# Nanobody mutations against a DUF664 protein

The surface this nanobody covers on its target, a DUF664 domain-containing protein from Streptomycetaceae, takes in the N-terminal loop, a helical face mixing hydrophobic and acidic side chains, and a patch near the C-terminus.

Target sequence: MTEFEDSWLVDAIWRATDLTRAYLSQNRIQVETCLAGLGTGRLERVLAWLVLEHDELFERLGEPSMAVRDLDVVAALSPVENEFATAVAVRRVAAQETGLTAALGDLALPDQVHAVTVCTVVMALEALGRVRALEEVDAKAVEYERMGHPRPYPVI

Starting nanobody: EVQLVESGGGVVQPGRSLRLSCAASGFKLRGSIMHWVRQAPGKGLEWIGNIINLGLTVYNPSLKSLVTISRDDSTNTLYLQMNSLRAEDTAIYYCARQSIFNPPRYIEDLEYWGKGTLVTVSS

In silico complex, binder last:
């Protein structure tokens, strides 16, 4: 029996989950600190996971458009150093001026992480509401622990 | 229906290179986490590496210098490039898809597997 624990993948899944939860909970401190100490390679893995989750939700919901008002509220939760670039990119996506992949292409990696998360959170809030969106995130967290993938870092 | 079909195996001399293909149908590689795994005769499964939606790869450290995983989204085909092949690289090579929502702890529990393609490294 060959154990298949890719520690960078498990870490990335949990960082993505915690960041999404932080935005949904409007917890600015956790939004700011969730990715603390991660180098480029780890952030790239977090980004890749966030894009997978975004694209799954986007497809499942029928490729919805985003409301500009909800977008501004969620983007304002981004850390000060990421807020401007994140908001600009997400507004371009919401205005259908570009797709998500293209909007991310001009951004620094931390801005990419926040921008994709904001898009996912806005979609989730619009389609499910905050309570159901948080329940979905928490259900995923419970399922990861059940499968033997506990959070590999201290609680945010 | 999800299907994975490996090809490109065969007999190859030590020191040569070989590229294996994995043709996927029923889903898009771009939105998936894909793995290469091998099993040498009489041995357990050995993970080679994976590739995810942004083209990011992670490799088994013992194989990292010898292998490259890539994918062509326009043909929905996954590739494994192997260089400087040795007799110990003789194995059945499989591609497999990982569940996004239920990542397995053990290689054996990957969601979908191809039939495998045999590579024999022999002089």
């Amino acid at each position: 029996m060959t154990e298949f624990e890719d520690s960078w993948l498990v870490d990335a899944i949990w960082r993505a989950t915690d960041l999404t939860r932080a935005y949904l909970s409007q917890n600015r401190i956790q939004v700011e600190t969730c990715l603390a100490g991660l180098g480029t390679g780890r952030l790239e893995r977090v980004l890749a996971w966030l894009v997978l989750e975004h694209d799954e939700l986007f497809e499942r919901l029928g490729e919805p458009s985003m409301a500009v008002r909800d977008l501004d509220v969620v983007a304002a939760l981004s850390p000060v150093e990421n807020e401007f670039a994140t908001a600009v990119a997400v507004r371009r996506v919401a205005a259908q001026e570009t797709g998500l992949t293209a909007a991310l292409g001009d951004l620094a990696l931390p801005d990419q992480v926040h921008a994709v998360t904001v898009c996912t959170v806005v979609m989730a809030l619009e389609a499910l509401g905050r309570v159901r969106a948080l329940e979905e995130v928490d259900a995923k967290a419970v399922e990861y622990e059940r499968m033997g993938h506990p959070r590999p870092y201290p609680v945010i | 229906e999800v299907q994975l079909v490996e090809s490109g195996g065969g007999v190859v001399q030590p020191g040569r290179s070989l590229r294996l293909s994995c043709a996927a149908s029923g889903f898009k590689l771009r939105g998936s986490i894909m793995h290469w795994v091998r099993q040498a005769p009489g041995k357990g499964l050995e993970w080679i590496g994976n590739i995810i939606n942004l083209g990011l790869t992670v490799y088994n450290p013992s194989l990292k210098s010898l292998v490259t995983i890539s994918r062509d989204d326009s043909t929905n085909t996954l590739y494994l490039q192997m260089n400087s092949l040795r007799a110990e690289d003789t194995a059945i090579y499989y591609c497999a898809r990982q569940s996004i929502f239920n990542p397995p702890r053990y290689i054996e529990d990957l969601e979908y597997w191809g039939k495998g393609t045999l590579v024999t490294v022999s002089s």

None of these binders has been made or assayed, so all structures and binding effects are predictions. Numbering is sequential along each chain, not by an antibody scheme. Mutations are always in the binder, and each mutant is built on and compared with the baseline, the best design so far.

## Asn53→Val and Leu54→His

What happens when neighboring CDR2 positions trade polar and hydrophobic character?

The mutant is predicted to bind more weakly. In the starting design, binder Asn53 rests against target Leu52, and binder Leu54 against target Leu47 and Ala48. Histidine may suit that nonpolar spot poorly, but the mutant cannot be placed reliably enough to tell.

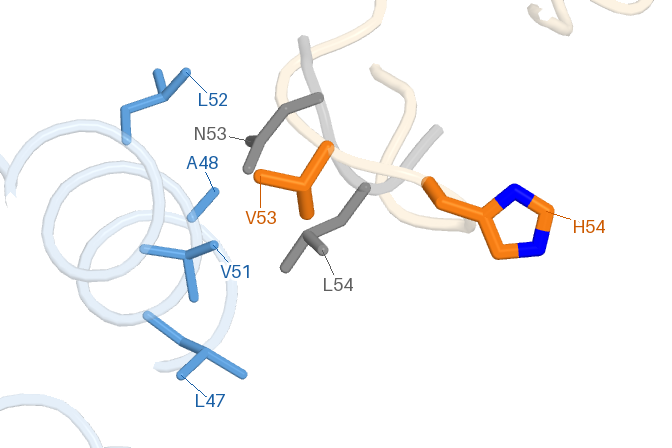
Asn53→Val and Leu54→His, with old side chains in gray, new ones in orange, and target Leu47, Ala48, Val51 and Leu52 in blue. Throughout, dashed lines are the polar contacts of just the one model drawn; only those that persist from model to model count as bonds in the text.

## Asn53→Val and Ile100→Val

How does the same CDR2 valine fare alongside another in CDR3?

The calculation disfavors the pair. Binder Ile100 lies against target Trp49, and valine offers one carbon less to cover that ring. The new pose is uncertain, and the shared Asn53→Val mutation could also be responsible.

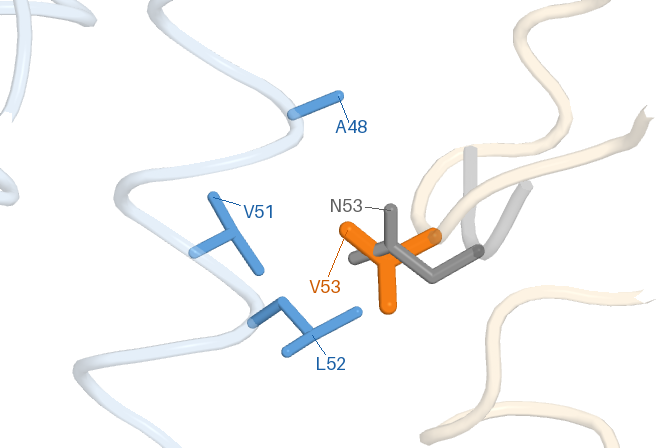
Asn53→Val beside target Ala48, Val51 and Leu52.

## Pro103→Leu and Arg105→Lys

What do leucine and lysine do in the middle of CDR3?

This mutant is predicted to bind much more tightly and becomes the baseline. Leucine keeps proline's contacts with target Tyr144, Met147 and His149, including the backbone hydrogen bond to the histidine, and also reaches target Ile13. Lysine retains the backbone pairing with target Phe4 but loses arginine's salt bridge to target Glu3 and hydrogen bond to target Gly148. Elsewhere, binder Lys28 gains a salt bridge to target Glu59. Fuller hydrophobic packing by leucine is a plausible explanation, though neither mutation is isolated.

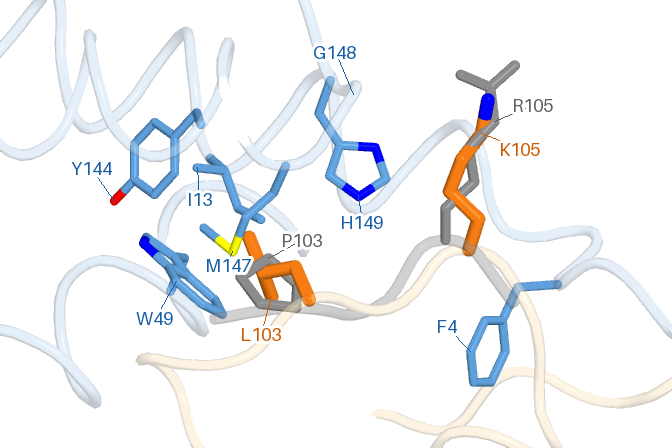
Pro103→Leu and Arg105→Lys among target Phe4, Ile13, Tyr144, Met147 and His149.

## His35→Met and Asn50→Glu

What follows from putting methionine in CDR1 and an acid in CDR2?

Predicted binding is much weaker. Methionine touches target Phe4 as histidine does. Binder Asn50, however, hydrogen-bonds to target Asp6, and glutamate puts a negative charge beside that acid. Repulsion probably contributes to the loss.

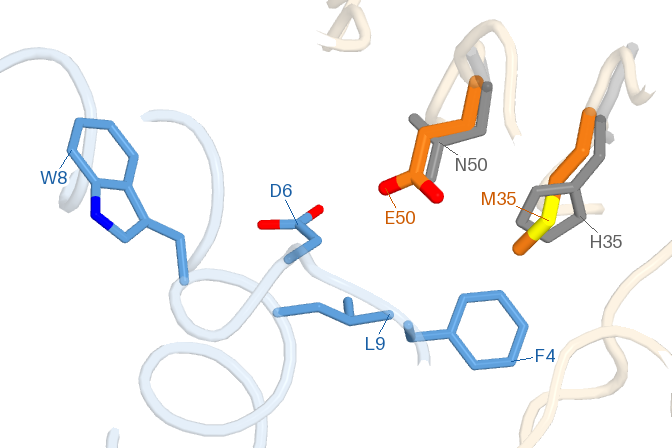
Asn50→Glu and His35→Met near target Phe4, Asp6, Trp8 and Leu9.

## Asn50→Ser, Phe101→Thr and Tyr106→Asp

Suppose two CDR3 aromatics become small and polar, and position 50 shrinks: what then?

The calculation strongly disfavors this mutant and finds no dependable pose. In the baseline, the asparagine bonds to target Asp6, the phenylalanine leans on target Glu56, and the tyrosine covers target Met1 through Glu3. Shorter side chains may give up these contacts, and aspartate could repel target Glu3.

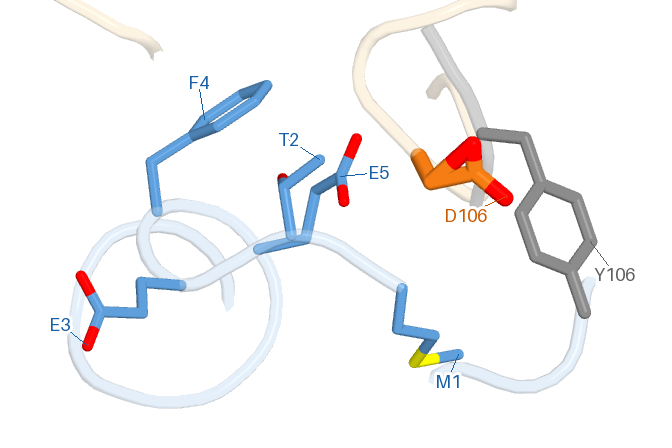
Tyr106→Asp alongside target Met1 through Glu5.

## Arg30→Gly, Pro104→Glu and Lys105→Ile

How does the binder respond to losing positive charges in CDR1 and CDR3 while gaining a negative one?

It is predicted to bind more weakly. Glycine gives up arginine's salt bridge to target Asp55, while glutamate, like proline, only grazes the target. Isoleucine preserves the backbone bond to target Phe4 and adds contact with target His149. The charge shift probably suits this acidic surface poorly.

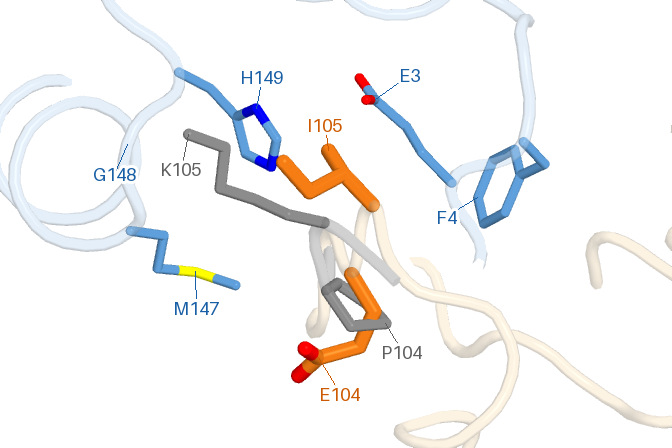
Lys105→Ile and Pro104→Glu with target Glu3, Phe4, Met147 and His149.

## Ile33→Phe, Ile100→Arg and Lys105→Arg

What is the effect of a CDR1 ring and two CDR3 arginines?

The combination is disfavored by the calculation. Phenylalanine adds contact with target Leu9, and binder Arg100 and Arg105 form salt bridges to target Glu59 and Glu3, respectively. But position 100 leaves target Trp49, and binder Lys28 loses its own bridge to target Glu59. The new ion pairs may not repay those losses.

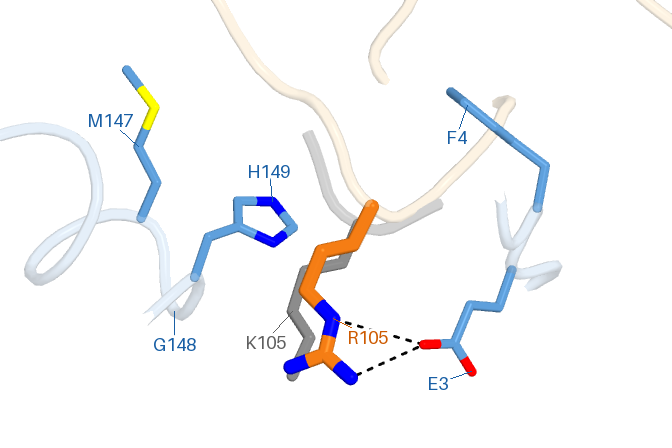
Lys105→Arg near target Glu3, Phe4 and His149.

## Arg30→Gln, Leu56→Tyr and Ile107→Phe

What if CDR1 loses a charge while CDR2 and CDR3 each gain a ring?

Weaker binding is predicted. Glutamine has no lasting contact to replace the bridge to target Asp55, and tyrosine meets target Glu44 in place of Trp8 and Arg45. Phenylalanine still touches target Thr2 and Phe4, but binder residues 107 and 108 both lose hydrogen bonds to the threonine's backbone. The ring may push the chains out of alignment.

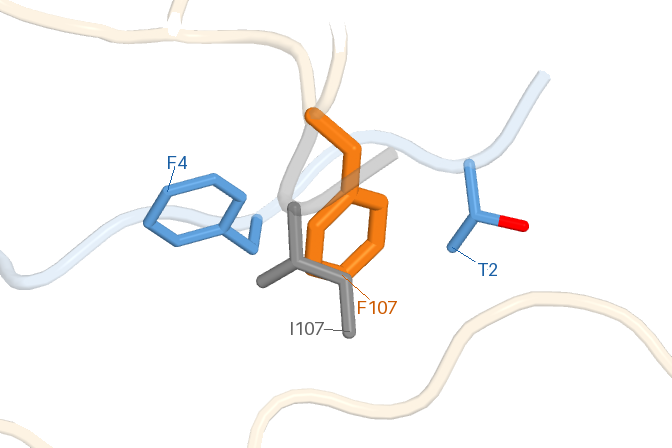
Ile107→Phe beside target Thr2 and Phe4.

## Lys105→Arg and Tyr106→Gly

How does CDR3 fare with arginine restored and the next side chain removed?

Predicted binding is about the same, and the baseline stays. Glycine gives up most of tyrosine's contact with the target's N-terminus. Arginine shifts its backbone pairing from target Phe4 to Thr2 and hydrogen-bonds to the backbones of target Arg146 and Met147. Gains and losses may cancel.

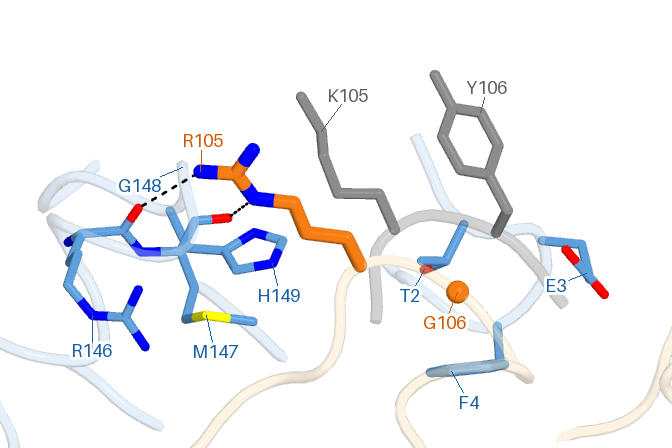
Lys105→Arg and Tyr106→Gly with target Thr2, Phe4, Arg146 and Met147.

## Leu103→Pro and Tyr106→Asn

What happens when proline returns to CDR3, accompanied by asparagine?

The mutant is predicted to bind much more weakly, and its placement is unresolved. It replaces both the leucine that reaches target Ile13 and the tyrosine covering the target's N-terminus. Since the previous mutant tolerates losing that tyrosine, leucine seems the likelier source of the loss.

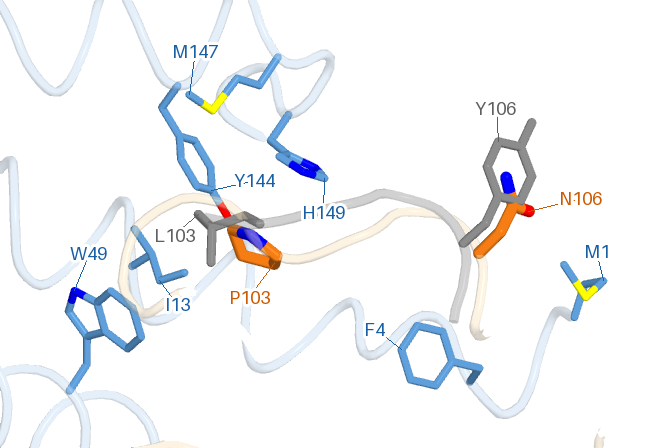
Leu103→Pro and Tyr106→Asn among target Met1, Phe4, Ile13, Tyr144 and Met147.

## Lys105→Arg and Tyr106→Arg

What do two adjacent arginines do in CDR3?

The calculation favors them, and both enter the baseline. Binder Arg105 keeps the backbone pairing with target Phe4 and adds packing and a hydrogen bond to the backbone of target Gly148. Binder Arg106 only brushes target Thr2 through Phe4, while binder Arg30 gains a salt bridge to target Glu63.

This mutant differs from the Lys105→Arg, Tyr106→Gly mutant only at position 106, so arginine is preferred to glycine there. Its sparse contacts do not explain why, although general attraction to an acidic target might.

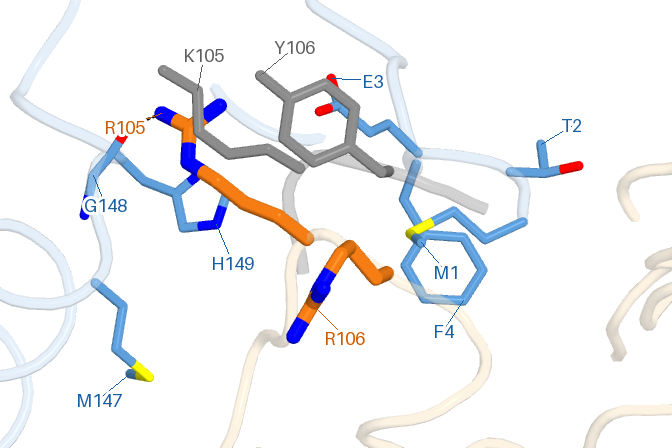
Lys105→Arg and Tyr106→Arg near target Thr2, Glu3, Phe4 and Gly148.

## Arg30→Phe and Glu108→Arg

What comes of removing an arginine from CDR1 and adding one to CDR3?

Much weaker binding is predicted. Binder Arg30 lies against target Asp55 and Phe58 and pairs with target Glu63, whereas phenylalanine merely skims the helix. Position 108 has no persistent contact before or after, so the CDR1 loss is the more visible explanation.

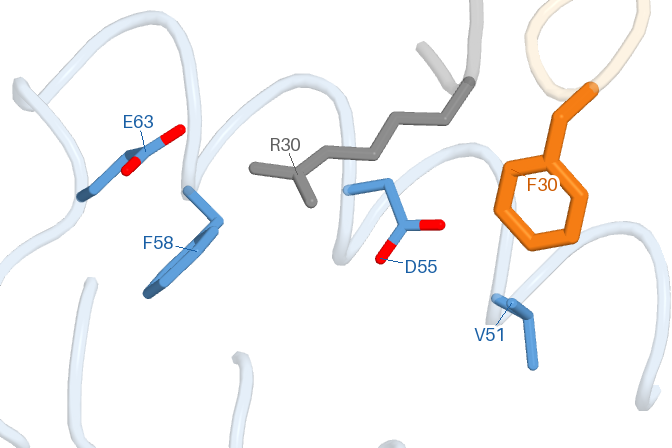
Arg30→Phe with target Val51, Asp55, Phe58 and Glu63.

## Ile52→Leu and Leu103→Val

How do two conservative swaps in CDR2 and CDR3 compare with the baseline?

They are strongly disfavored by the calculation. Position 52 trades target Leu9 and Leu52 for target Ala48. Valine at 103 keeps target Ile13 and His149 but loses target Trp49, Tyr144 and Met147. Both positions remain hydrophobic, which suggests that length and branching matter.

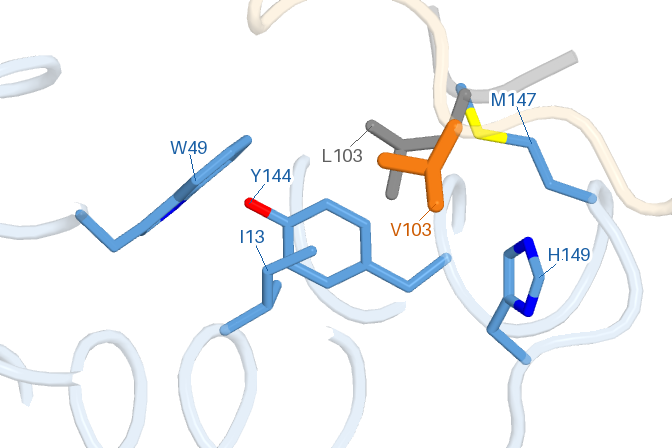
Leu103→Val among target Ile13, Trp49, Tyr144, Met147 and His149.

## Gly31→His and Leu103→Ser

What if CDR1 gains a side chain while position 103 becomes small and polar?

This mutant is predicted to bind more weakly. Histidine adds contact with target Asp55 and a hydrogen bond to target Glu59. Serine keeps the backbone bond to target His149 but packs only against target Tyr144. Leaving the hydrophobic pocket underfilled probably outweighs the CDR1 gain.

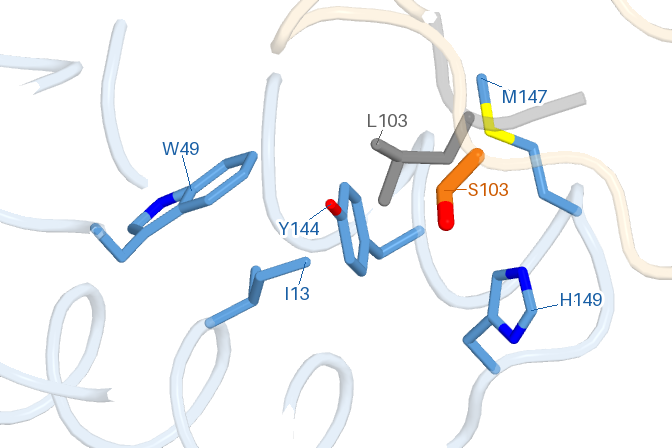
Leu103→Ser with target Ile13, Trp49, Tyr144, Met147 and His149.

## Phe27→Asn, Leu103→Val and Arg105→Gly

What results from trimming one side chain in CDR1 and two in CDR3?

The calculation disfavors the trio. Position 27 has little contact either way. Valine loses target Trp49 and Met147, and glycine loses the hydrogen bonds to target Phe4 and Gly148. The penalty is smaller than for the other Val103 mutant, so the accompanying mutations appear to matter too.

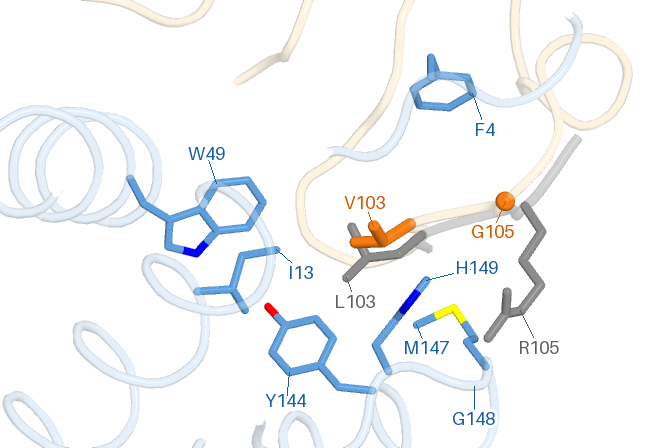
Leu103→Val and Arg105→Gly near target Phe4, Trp49, Met147 and Gly148.

## Ile107→His and Leu110→Tyr

How do polar rings behave in place of two aliphatic residues late in CDR3?

Binding is predicted to be much weaker, and no trustworthy pose emerges. Both original side chains press against target Phe4, and binder Ile107 pairs its backbone with target Thr2. Bulkier, more polar replacements may upset this arrangement.

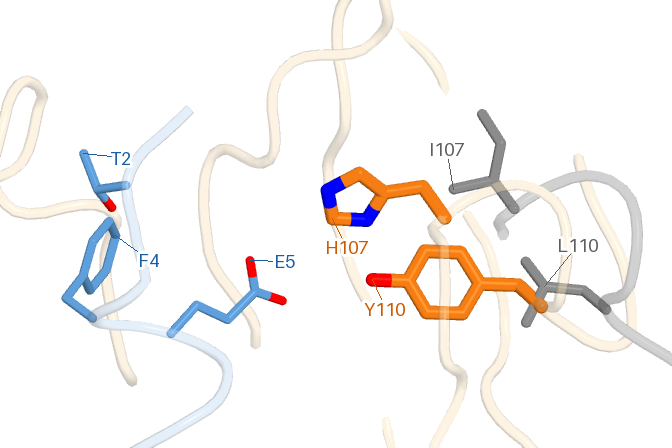
Ile107→His and Leu110→Tyr beside target Thr2, Phe4 and Glu5.

## Ile52→Phe, Asn53→Gly and Arg106→Tyr

What happens with phenylalanine next to glycine in CDR2, and tyrosine back in CDR3?

The mutant is predicted to bind more tightly, and all three mutations are kept. Phenylalanine holds isoleucine's contacts with target Leu9 and Leu52 and adds target Ala48, where glycine gives up asparagine's packing and hydrogen bond. Tyrosine again covers target Met1 through Glu3. Binder Arg30 exchanges its bridge to target Glu63 for a hydrogen bond to target Thr101. Glycine may make room for the neighboring ring, but the contributions cannot be separated.

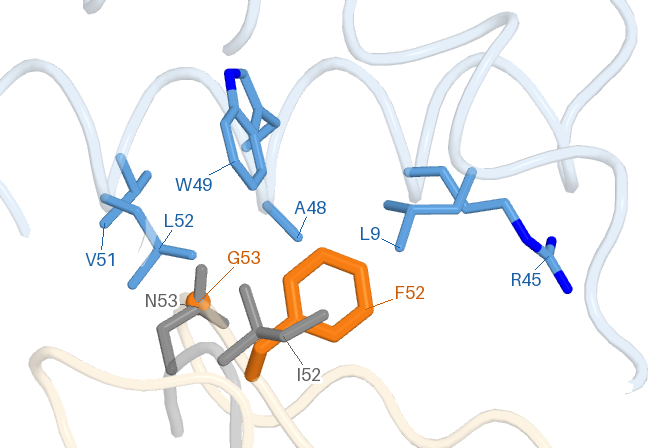
Ile52→Phe and Asn53→Gly among target Leu9, Ala48, Val51 and Leu52.

## The best design and what the target wants

This last mutant is the best overall, with a confidently modelled interface and much tighter predicted binding than the start. Its net mutations are Ile52→Phe, Asn53→Gly and Pro103→Leu.

Final nanobody: EVQLVESGGGVVQPGRSLRLSCAASGFKLRGSIMHWVRQAPGKGLEWIGNIFGLGLTVYNPSLKSLVTISRDDSTNTLYLQMNSLRAEDTAIYYCARQSIFNLPRYIEDLEYWGKGTLVTVSS

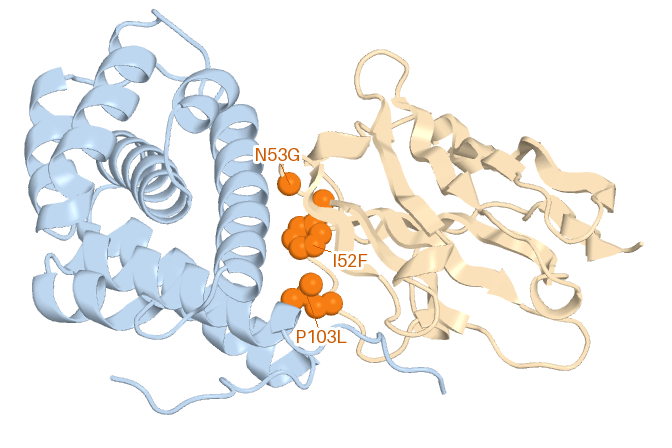
The final complex, with the target in pale blue, the binder in pale orange, and side chains that differ from the start as orange spheres.

Because the mutations come in groups, preferences at single positions are inferences. The predictions favor leucine at binder position 103, filling the pocket of target Ile13, Trp49, Tyr144 and Met147 while its backbone bonds to target His149. On the helical face they favor hydrophobic cover: binder Ile33 and Ile100 over target Trp49 and Leu52, and binder Phe52, beside Gly53, over target Leu9, Ala48 and Leu52.

At the target's N-terminus, the favored designs keep aliphatic binder residues 107 and 110 against target Phe4, along with backbone pairing to target Thr2. Binder positions 105 and 106 are more adaptable, with lysine or arginine at the first and tyrosine or arginine at the second. Arginine is preferred at binder position 30, where it can reach several polar partners.

The calculation disfavors mutants that shorten binder Leu103, put rings at 107, remove Arg30, or place an acid next to target Asp6. Added salt bridges and hydrogen bonds do not rescue predicted binding in the mutants that pull away from target Trp49 with Arg100 or Ser103 in the binder.